# Mutating a nanobody against an Hpt domain protein

The target is an Hpt domain-containing protein from a Campylobacteraceae bacterium, possibly just one domain of it. The site is mostly helical and mixes hydrophobic side chains with polar and acidic ones.

Target sequence: MKIDIESLAAKLGFENEEVAMLLEMFLETAHASMQALKVAIEMDDFDAIREHAHSIKGSAANLTLEPLYLAAKTLEEAAKAQQAIDYMQHYAQLEALISEISVPEVI

Starting nanobody: EVQLVESGGGLVQAGGSLRLSCVASGIDFDDSILAWYRQPPGNERDWVATILQDLTRDADSVKGRFTVSRDNAKNTLYLQMNSLEPEDTATYYCWDFGSRIWGQGTLVTVSS

This is the structural model for those sequences.
């Protein structure tokens, strides 16, 4: 997903530099969770899928990253119910949204 | 329903240490992004430190002296403050990014 730092900073009530730091922290922890999520999907480990999707969902919610929140929530709920969906397709959607996040150099 | 309660403030001599606590309720603590801020007397609130899961970031003014941490079993955020200086005198607040709630604050006074 694309992020307008000024709009997000205004929404959260913080300076652009603070929001950039939060996004860097989010990306670092989300990358680790995505690696674990991929392994969990490959192992058909529904509890692990739910756990790692929940972590991404929680971090995205705290930063008001709606598209990421909704995508992670879908994976979490499907895994909790052990639904027969294409988990790797949903993983790829999450990965695409995350890969579009960049912290601008202007900060 | 969401509450953040700070404690552990007090009077301390320069060079001393204090540990602040923030007990949270009504939030999904394990996945919350939490921070410490401080407000020196007569000044605006300044950022001190942020924690996301186990990842932390600190303001330059406190780097190497303050450590933010969390205990998920106790729903508690901590700030360990070492090598305290008179400039650290402030009311310290915890902040939850998800609920956008401040605690009531705890006063730290560092005497020279």
């Amino acid at each position: 997903m694309k992020i307008d730092i000024e709009s997000l900073a205004a929404k959260l009530g913080f300076e652009n530099e603070e929001v950039a730091m939060l996004l860097e922290m989010f990306l670092e922890t989300a990358h680790a969770s995505m690696q674990a999520l991929k392994v969990a999907i490959e192992m058909d480990d529904f509890d692990a899928i739910r756990e790692h999707a929940h972590s991404i969902k929680g971090s995205a919610a705290n930063l008001t990253l709606e598209p990421l929140y909704l995508a992670a929530k879908t994976l979490e709920e499907a895994a909790k119910a052990q639904q027969a969906i294409d988990y790797m397709q949903h993983y790829a959607q999450l990965e695409a949204l995350i890969s579009e996040i960049s912290v601008p150099e202007v900060i | 329903e969401v509450q953040l309660v700070e404690s552990g403030g007090g009077l301390v001599q320069a060079g001393g240490s204090l540990r602040l606590s923030c007990v949270a309720s009504g939030i999904d603590f394990d996945d919350s992004i939490l921070a410490w801020y401080r407000q020196p007397p007569g000044n605006e609130r300044d950022w001190v430190a942020t924690i996301l899961q186990d990842l932390t970031r600190d303001a330059d003014s406190v780097k190497g002296r303050f450590t933010v941490s969390r205990d998920n079993a106790k729903n508690t955020l901590y700030l360990q403050m070492n090598s305290l200086e008179p400039e650290d005198t402030a009311t310290y607040y915890c902040w939850d990014f998800g609920s956008r709630i401040w605690g009531q604050g705890t006063l730290v006074t560092v005497s020279s």

All structures and binding outcomes here are computed, and none is measured. Numbering is sequential along each chain and follows no antibody scheme. Each trial mutates the reference, meaning the best nanobody so far.

## Trial 1: Thr56Phe and Asp96Tyr

Carrying Thr56Phe and Asp96Tyr, the binder is predicted to attach less firmly. Position 56 in CDR2 only grazes target Met25, and position 96 in CDR3 only grazes target Asn62, before and after. The rings add no packing, and the contacts leave the loss unexplained.

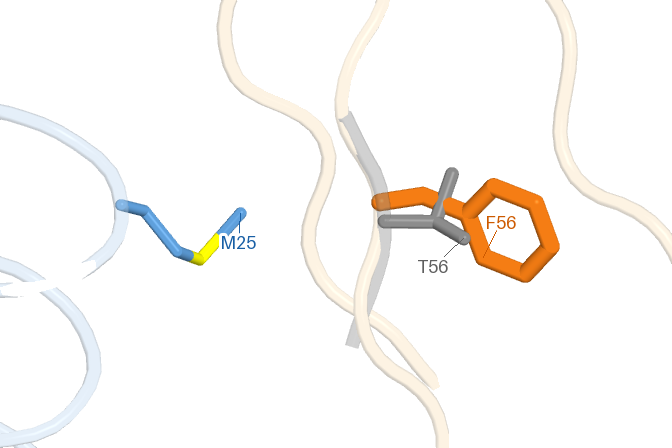
Thr56Phe near target Met25, with the old side chain gray, the new one orange and target residues blue. Only one of the repeated predictions is pictured each time, with dashes for its possible hydrogen bonds; the discussion ignores those that don't recur across predictions.

## Trial 2: Gln53Gly

Gln53Gly is predicted to disfavor binding. The CDR2 glutamine rests against target Thr29, whereas glycine makes no lasting contact. Losing that packing is a likely cause, perhaps along with a looser loop.

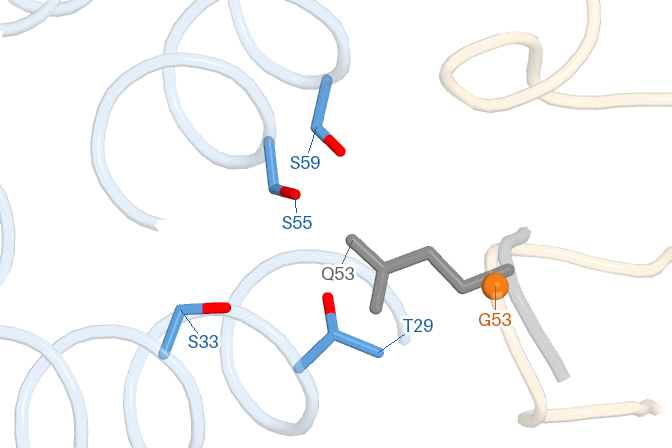
Gln53Gly with target Thr29, Ser55 and Ser59.

## Trial 3: Ile33Leu, Ile51Leu and Phe97Met

The binder bearing Ile33Leu, Ile51Leu and Phe97Met is expected to stick less well than the reference. In CDR1, Leu33 trades target Leu63 for Leu22, while Leu51 in CDR2 stays peripheral. Met97 in CDR3 keeps target Phe14 and Leu22 and adds Leu12 and Leu63. However, binder Gly98 loses its backbone hydrogen bond to target Asn62, and the wider reach brings no net benefit.

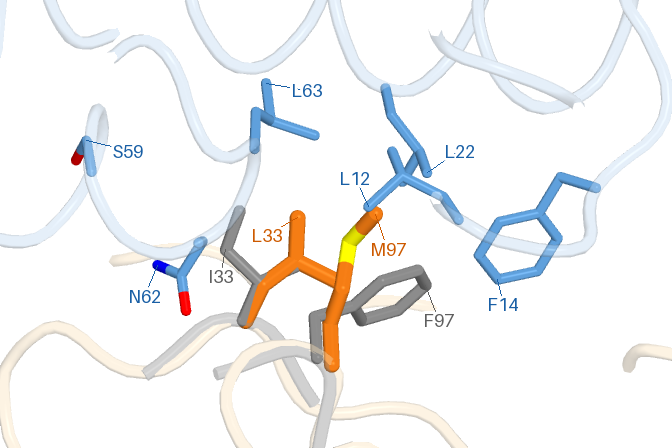
Phe97Met and Ile33Leu with target Leu12, Phe14, Leu22, Asn62 and Leu63.

## Trial 4: Gly98Asn

The Gly98Asn variant is judged far worse in predicted binding. The CDR3 glycine hydrogen-bonds through its backbone to target Asn62, which asparagine merely lies against. A polar amide may be costly here when it finds no bonding partner.

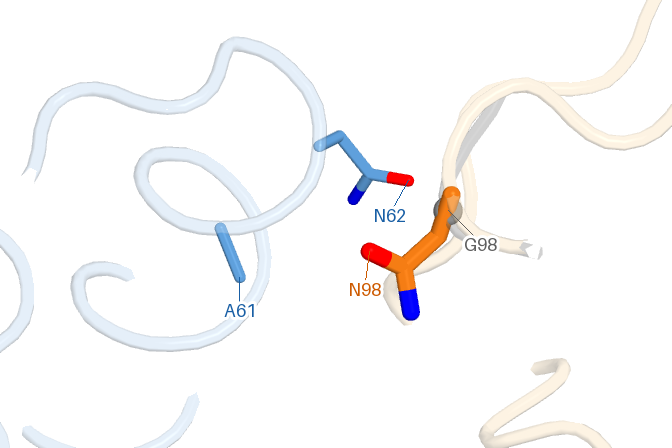
Gly98Asn with target Ala61 and Asn62.

## Trial 5: Leu55Gln

With Leu55Gln, modelled binding is compromised. The CDR2 leucine covers target Met25, Glu28 and Thr29, and glutamine gives up Thr29. Binder Gln53 gains hydrogen bonds to target Ser55 and Ser59, without rescuing the result. A long polar side chain may be a poor neighbor for the methionine.

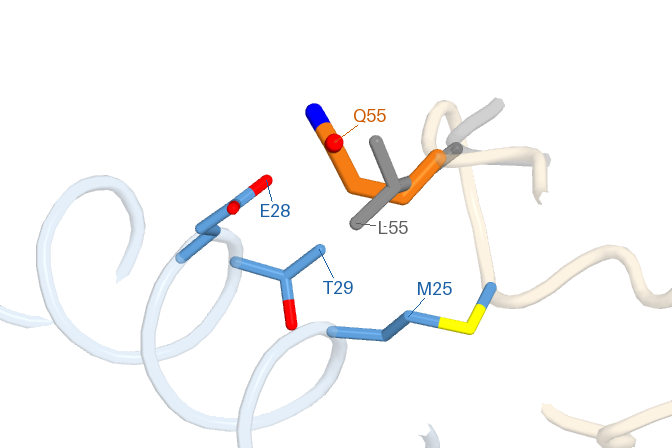
Leu55Gln with target Met25, Glu28 and Thr29.

## Trial 6: Ser32Gly and Ile33Gln

Carrying Ser32Gly and Ile33Gln in CDR1, the binder is predicted to attach much less firmly. Ser32 only brushes target Asn62, but Ile33 bonds to it through the backbone and packs against it and Leu63. The variant has no reliable placement. Adding polarity at a hydrophobic contact is one possible cause, and added flexibility is another.

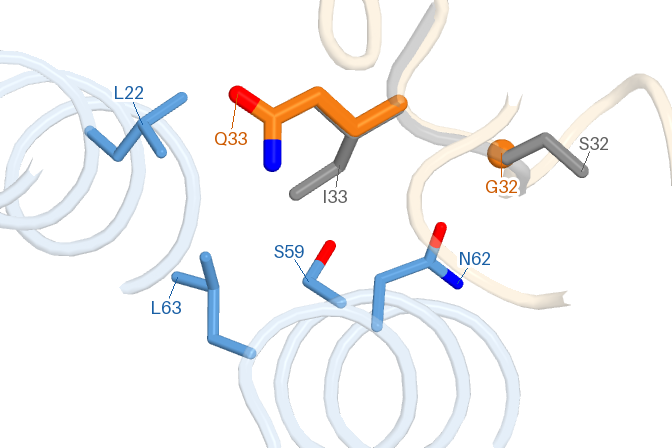
Ile33Gln and Ser32Gly laid onto the earlier pose, with target Leu22, Asn62 and Leu63.

## Trial 7: Asp28Ser

Asp28Ser is roughly binding-neutral in the prediction and is not kept. The CDR1 aspartate's hydrogen bond to target His54 disappears with nothing in its place, so that bond appears dispensable.

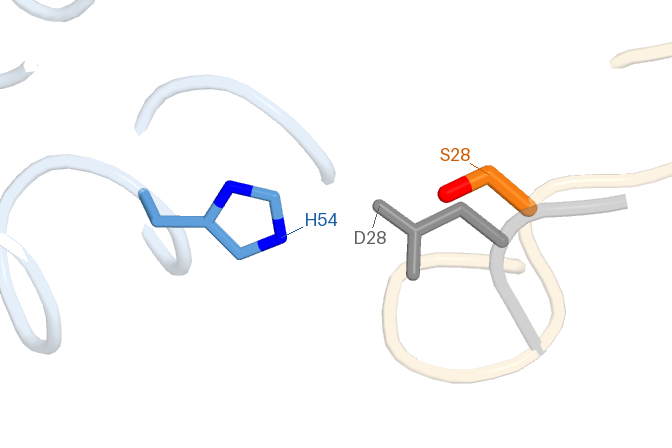
Asp28Ser with target His54.

## Trial 8: Asp28His and Leu55Phe

The binder bearing Asp28His and Leu55Phe is expected to stick less well. His28 lets go of target His54, and Phe55 leaves target Met25 while reaching Ala32. Binder Asp31 and Ile33 also lose their hydrogen bonds to target His54 and Asn62, suggesting a shift across the interface.

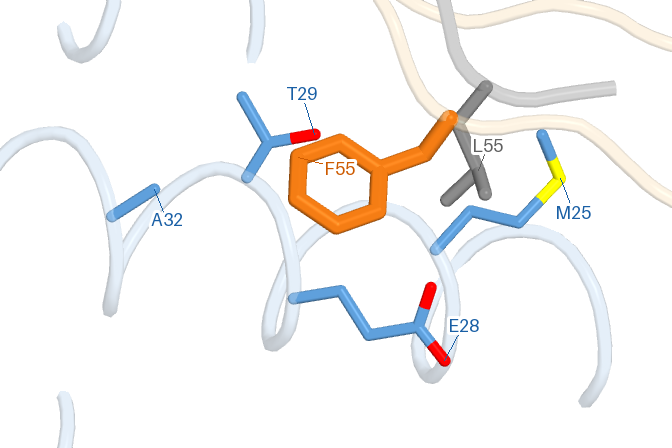
Leu55Phe with target Met25, Glu28, Thr29 and Ala32.

## Trial 9: Asp28Tyr, Leu52Phe and Leu55Pro

The variant with Asp28Tyr, Leu52Phe and Leu55Pro is judged far worse in predicted binding. Tyr28 loses target His54, while Phe52 in CDR2 keeps leucine's contacts with target Met25, Phe26 and Thr29. Pro55 retains only target Glu28, and binder Ile33 loses its bond to target Asn62. Proline may distort CDR2, though its effect is not isolated.

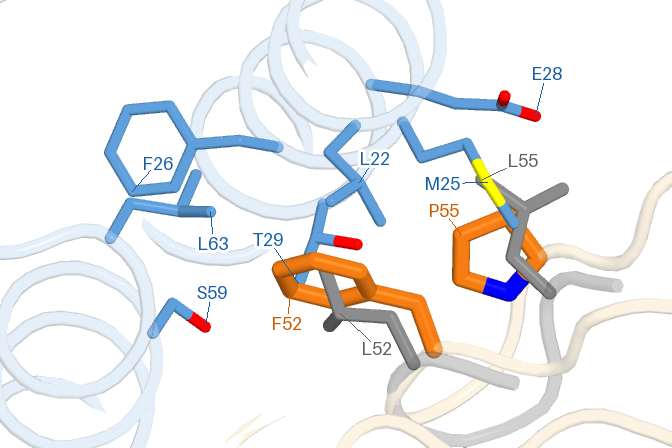
Leu52Phe and Leu55Pro with target Met25, Phe26, Glu28 and Thr29.

## Trial 10: Arg57Ala

With Arg57Ala, modelled binding is severely compromised. The CDR2 arginine lies across target Met21 and Met25 and forms a salt bridge with Glu28, whereas alanine reaches only Met21. Arginine's long stem and charged tip seem well matched to methionines bordered by acid.

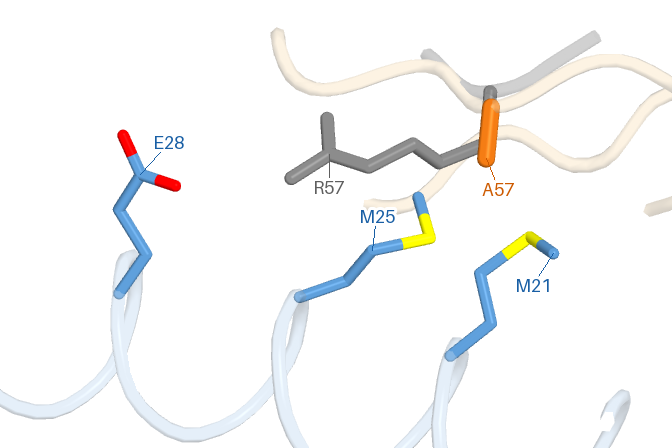
Arg57Ala with target Met21, Met25 and Glu28.

## Trial 11: Ser99Asn

Carrying Ser99Asn, the binder is predicted to attach more firmly, and this becomes the reference. Neither residue at this CDR3 position holds a contact with the target, so the contacts do not explain the gain.

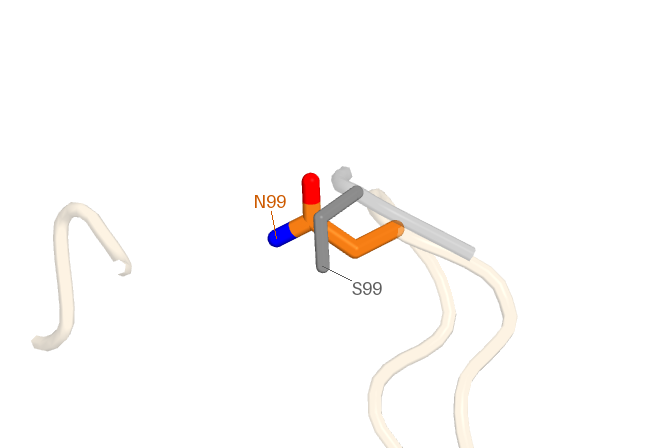
Ser99Asn, with no target residue close enough to draw.

## Trial 12: Leu52Phe and Arg100Pro

Together, Leu52Phe and Arg100Pro are predicted to disfavor binding strongly, and the binder has no dependable pose. In the reference, Leu52 meets target Met25, Phe26 and Thr29, while Arg100 in CDR3 bonds to the backbone of target Lys11 and leans on Leu12. Proline cannot donate that bond, but either mutation could contribute.

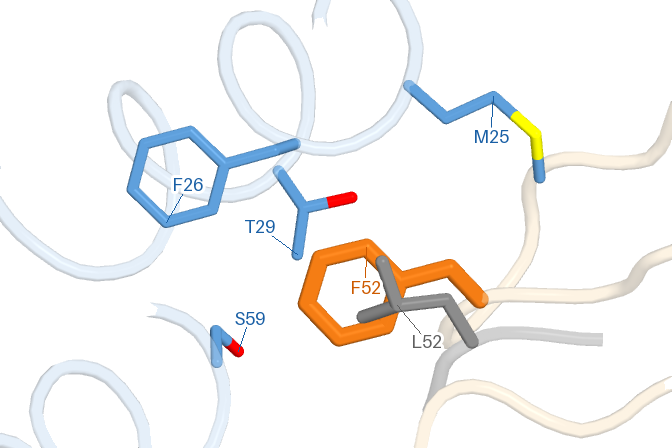
Leu52Phe with target Met25, Phe26, Thr29 and Ser59.

## Trial 13: Asp31Phe, Ser32Pro and Gln53Asp

The binder bearing Asp31Phe, Ser32Pro and Gln53Asp is expected to stick less well. Phe31 in CDR1 keeps the backbone bond to target Asn62 but replaces a hydrogen bond to His54 with packing. Pro32 stays marginal, and Asp53 loses target Thr29, as glycine did. Both lost interactions could matter.

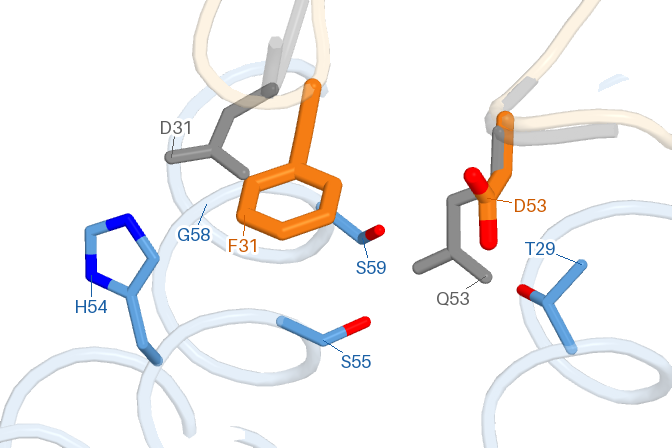
Asp31Phe and Gln53Asp with target Thr29, His54, Ser55 and Gly58.

## Trial 14: Leu52Trp and Gly98Val

The variant with Leu52Trp and Gly98Val is judged better in predicted binding and becomes the reference. Trp52 keeps target Met25 and Phe26, releases Thr29, and extends to Leu22, Ser59 and Leu63. Val98 only skims target Asn62, and the backbone bonds to it from binder positions 33 and 98 disappear. The broad indole plausibly outweighs those losses by covering more hydrophobic surface, although neither mutation is tested alone.

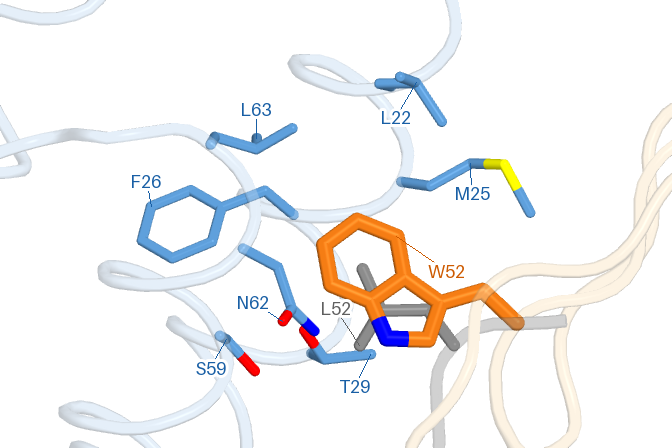
Leu52Trp with target Leu22, Met25, Phe26, Ser59 and Leu63.

## Trial 15: Trp52Lys, Arg57Leu and Trp95Val

With Trp52Lys, Arg57Leu and Trp95Val, modelled binding is severely compromised, and no trustworthy pose emerges. Lysine brings charge to the hydrophobic patch under Trp52, and leucine cannot form Arg57's salt bridge with target Glu28. Trp95 in CDR3 only grazes target Phe14 in the reference, so the other mutations are likelier causes.

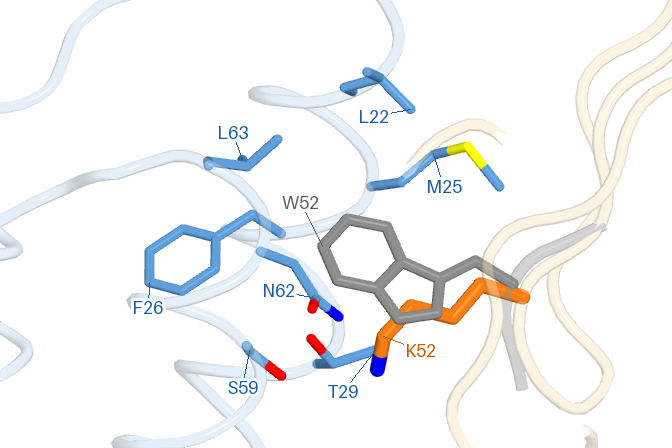
Trp52Lys laid onto the earlier pose, with target Leu22, Met25, Phe26 and Leu63.

## Trial 16: Ile33Tyr, Trp52Phe and Arg100Ile

Carrying Ile33Tyr, Trp52Phe and Arg100Ile, the binder is predicted to attach less firmly. Tyr33 keeps target Leu22 and adds Leu63, but Phe52 retreats to target Met25 and Thr29. Ile100 still meets target Phe14, without arginine's bond to the Leu12 backbone. Reduced coverage and the missing bond may both contribute.

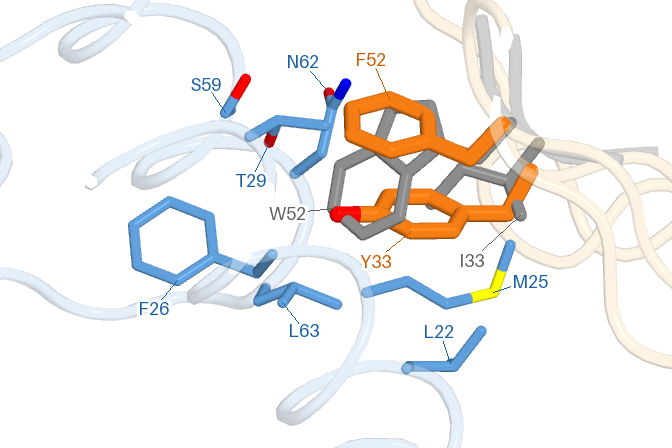
Trp52Phe and Ile33Tyr with target Leu22, Met25, Thr29 and Leu63.

## Trial 17: Asp28Ser, Ser32Pro and Leu55Ala

Together, Asp28Ser, Ser32Pro and Leu55Ala are predicted to favor binding, and all are carried forward. Positions 28 and 32 have no persistent target contact before or after, while Ala55 keeps target Met25 and releases Glu28. Binder Asp31 gains hydrogen bonds to target Ser59 and Asn62, and binder Gln53 regains target Thr29. The loops may settle better, but no single mutation can be credited.

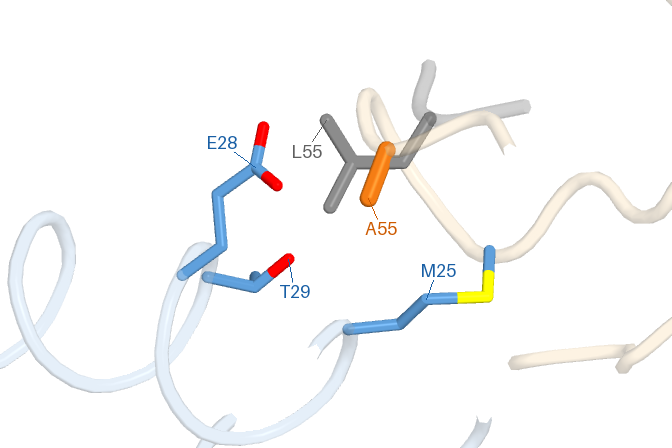
Leu55Ala with target Met25, Glu28 and Thr29.

## Trial 18: Val98Ile

The binder bearing Val98Ile is expected to stick about as well as the reference, which keeps valine. Isoleucine turns a glancing touch on target Asn62 into packing, but extra hydrocarbon against a polar amide seems to offer little.

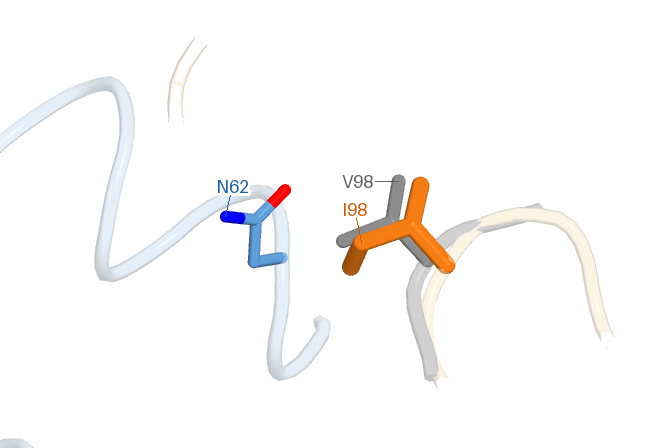
Val98Ile with target Asn62.

## Trial 19: Asp31Glu, Thr50Ile and Val98Ala

The variant with Asp31Glu, Thr50Ile and Val98Ala is judged far worse in predicted binding. Glu31 keeps the backbone bond to target Asn62 but loses the side-chain bonds to Ser59 and Asn62, perhaps because it is too long. Ile50 in CDR2 keeps target Met25 but drops Met21, and Ala98 stays marginal. Binder Trp52 also loses target Leu22, so the damage may be shared.

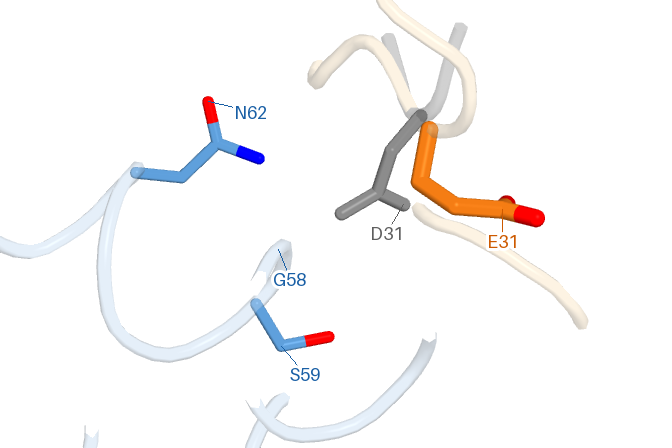
Asp31Glu with target Gly58, Ser59 and Asn62.

## The final design

The best design comes from trial 17 and carries Asp28Ser, Ser32Pro, Leu52Trp, Leu55Ala, Gly98Val and Ser99Asn. Its predicted binding is far better than the start's, and its interface is modelled with confidence.

Final nanobody: EVQLVESGGGLVQAGGSLRLSCVASGISFDDPILAWYRQPPGNERDWVATIWQDATRDADSVKGRFTVSRDNAKNTLYLQMNSLEPEDTATYYCWDFVNRIWGQGTLVTVSS

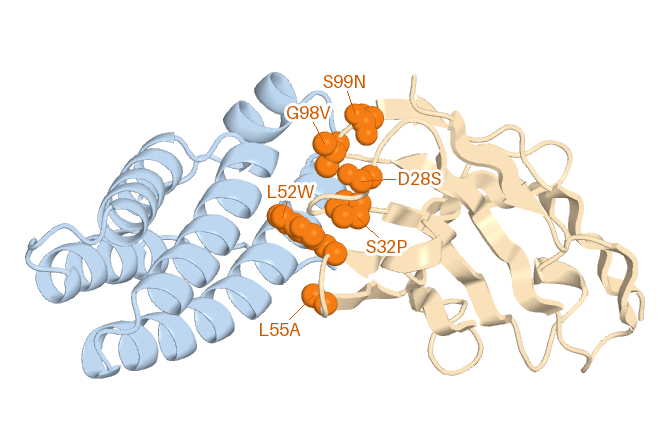
The final complex, with the target pale blue, the binder pale orange and side chains that differ from the start as orange spheres.

## What this target wants from a binder

The predictions favor broad hydrophobic cover. Binder Trp52 spans target Leu22, Met25, Phe26 and Leu63, while binder Phe97 covers target Phe14, Glu18, Met21 and Leu22. Binder Trp47 and Thr50 add packing on target Met21.

Around this core, they favor well-placed polar groups. Binder Arg57 has the clearest support, crossing the methionines to pair with target Glu24 and Glu28. Binder Gln53 meets target Thr29 and Ser59, and binder Asp31 bonds to target Ser59 and Asn62. Binder Arg100 reaches the target's Leu12 backbone, and framework Tyr37 bonds to target Glu18, a contact no trial tests.

Binder position 28 tolerates serine, position 55 accommodates alanine, position 98 takes valine or isoleucine, and position 99 favors asparagine. The predictions argue against removing the side chain at 53, shortening Arg57, or placing glutamine at 55 or asparagine at 98. Less certainly, since these occur only in combinations, they discourage lysine or phenylalanine at 52, glutamine at 33, glutamate at 31, and proline at 55 or 100.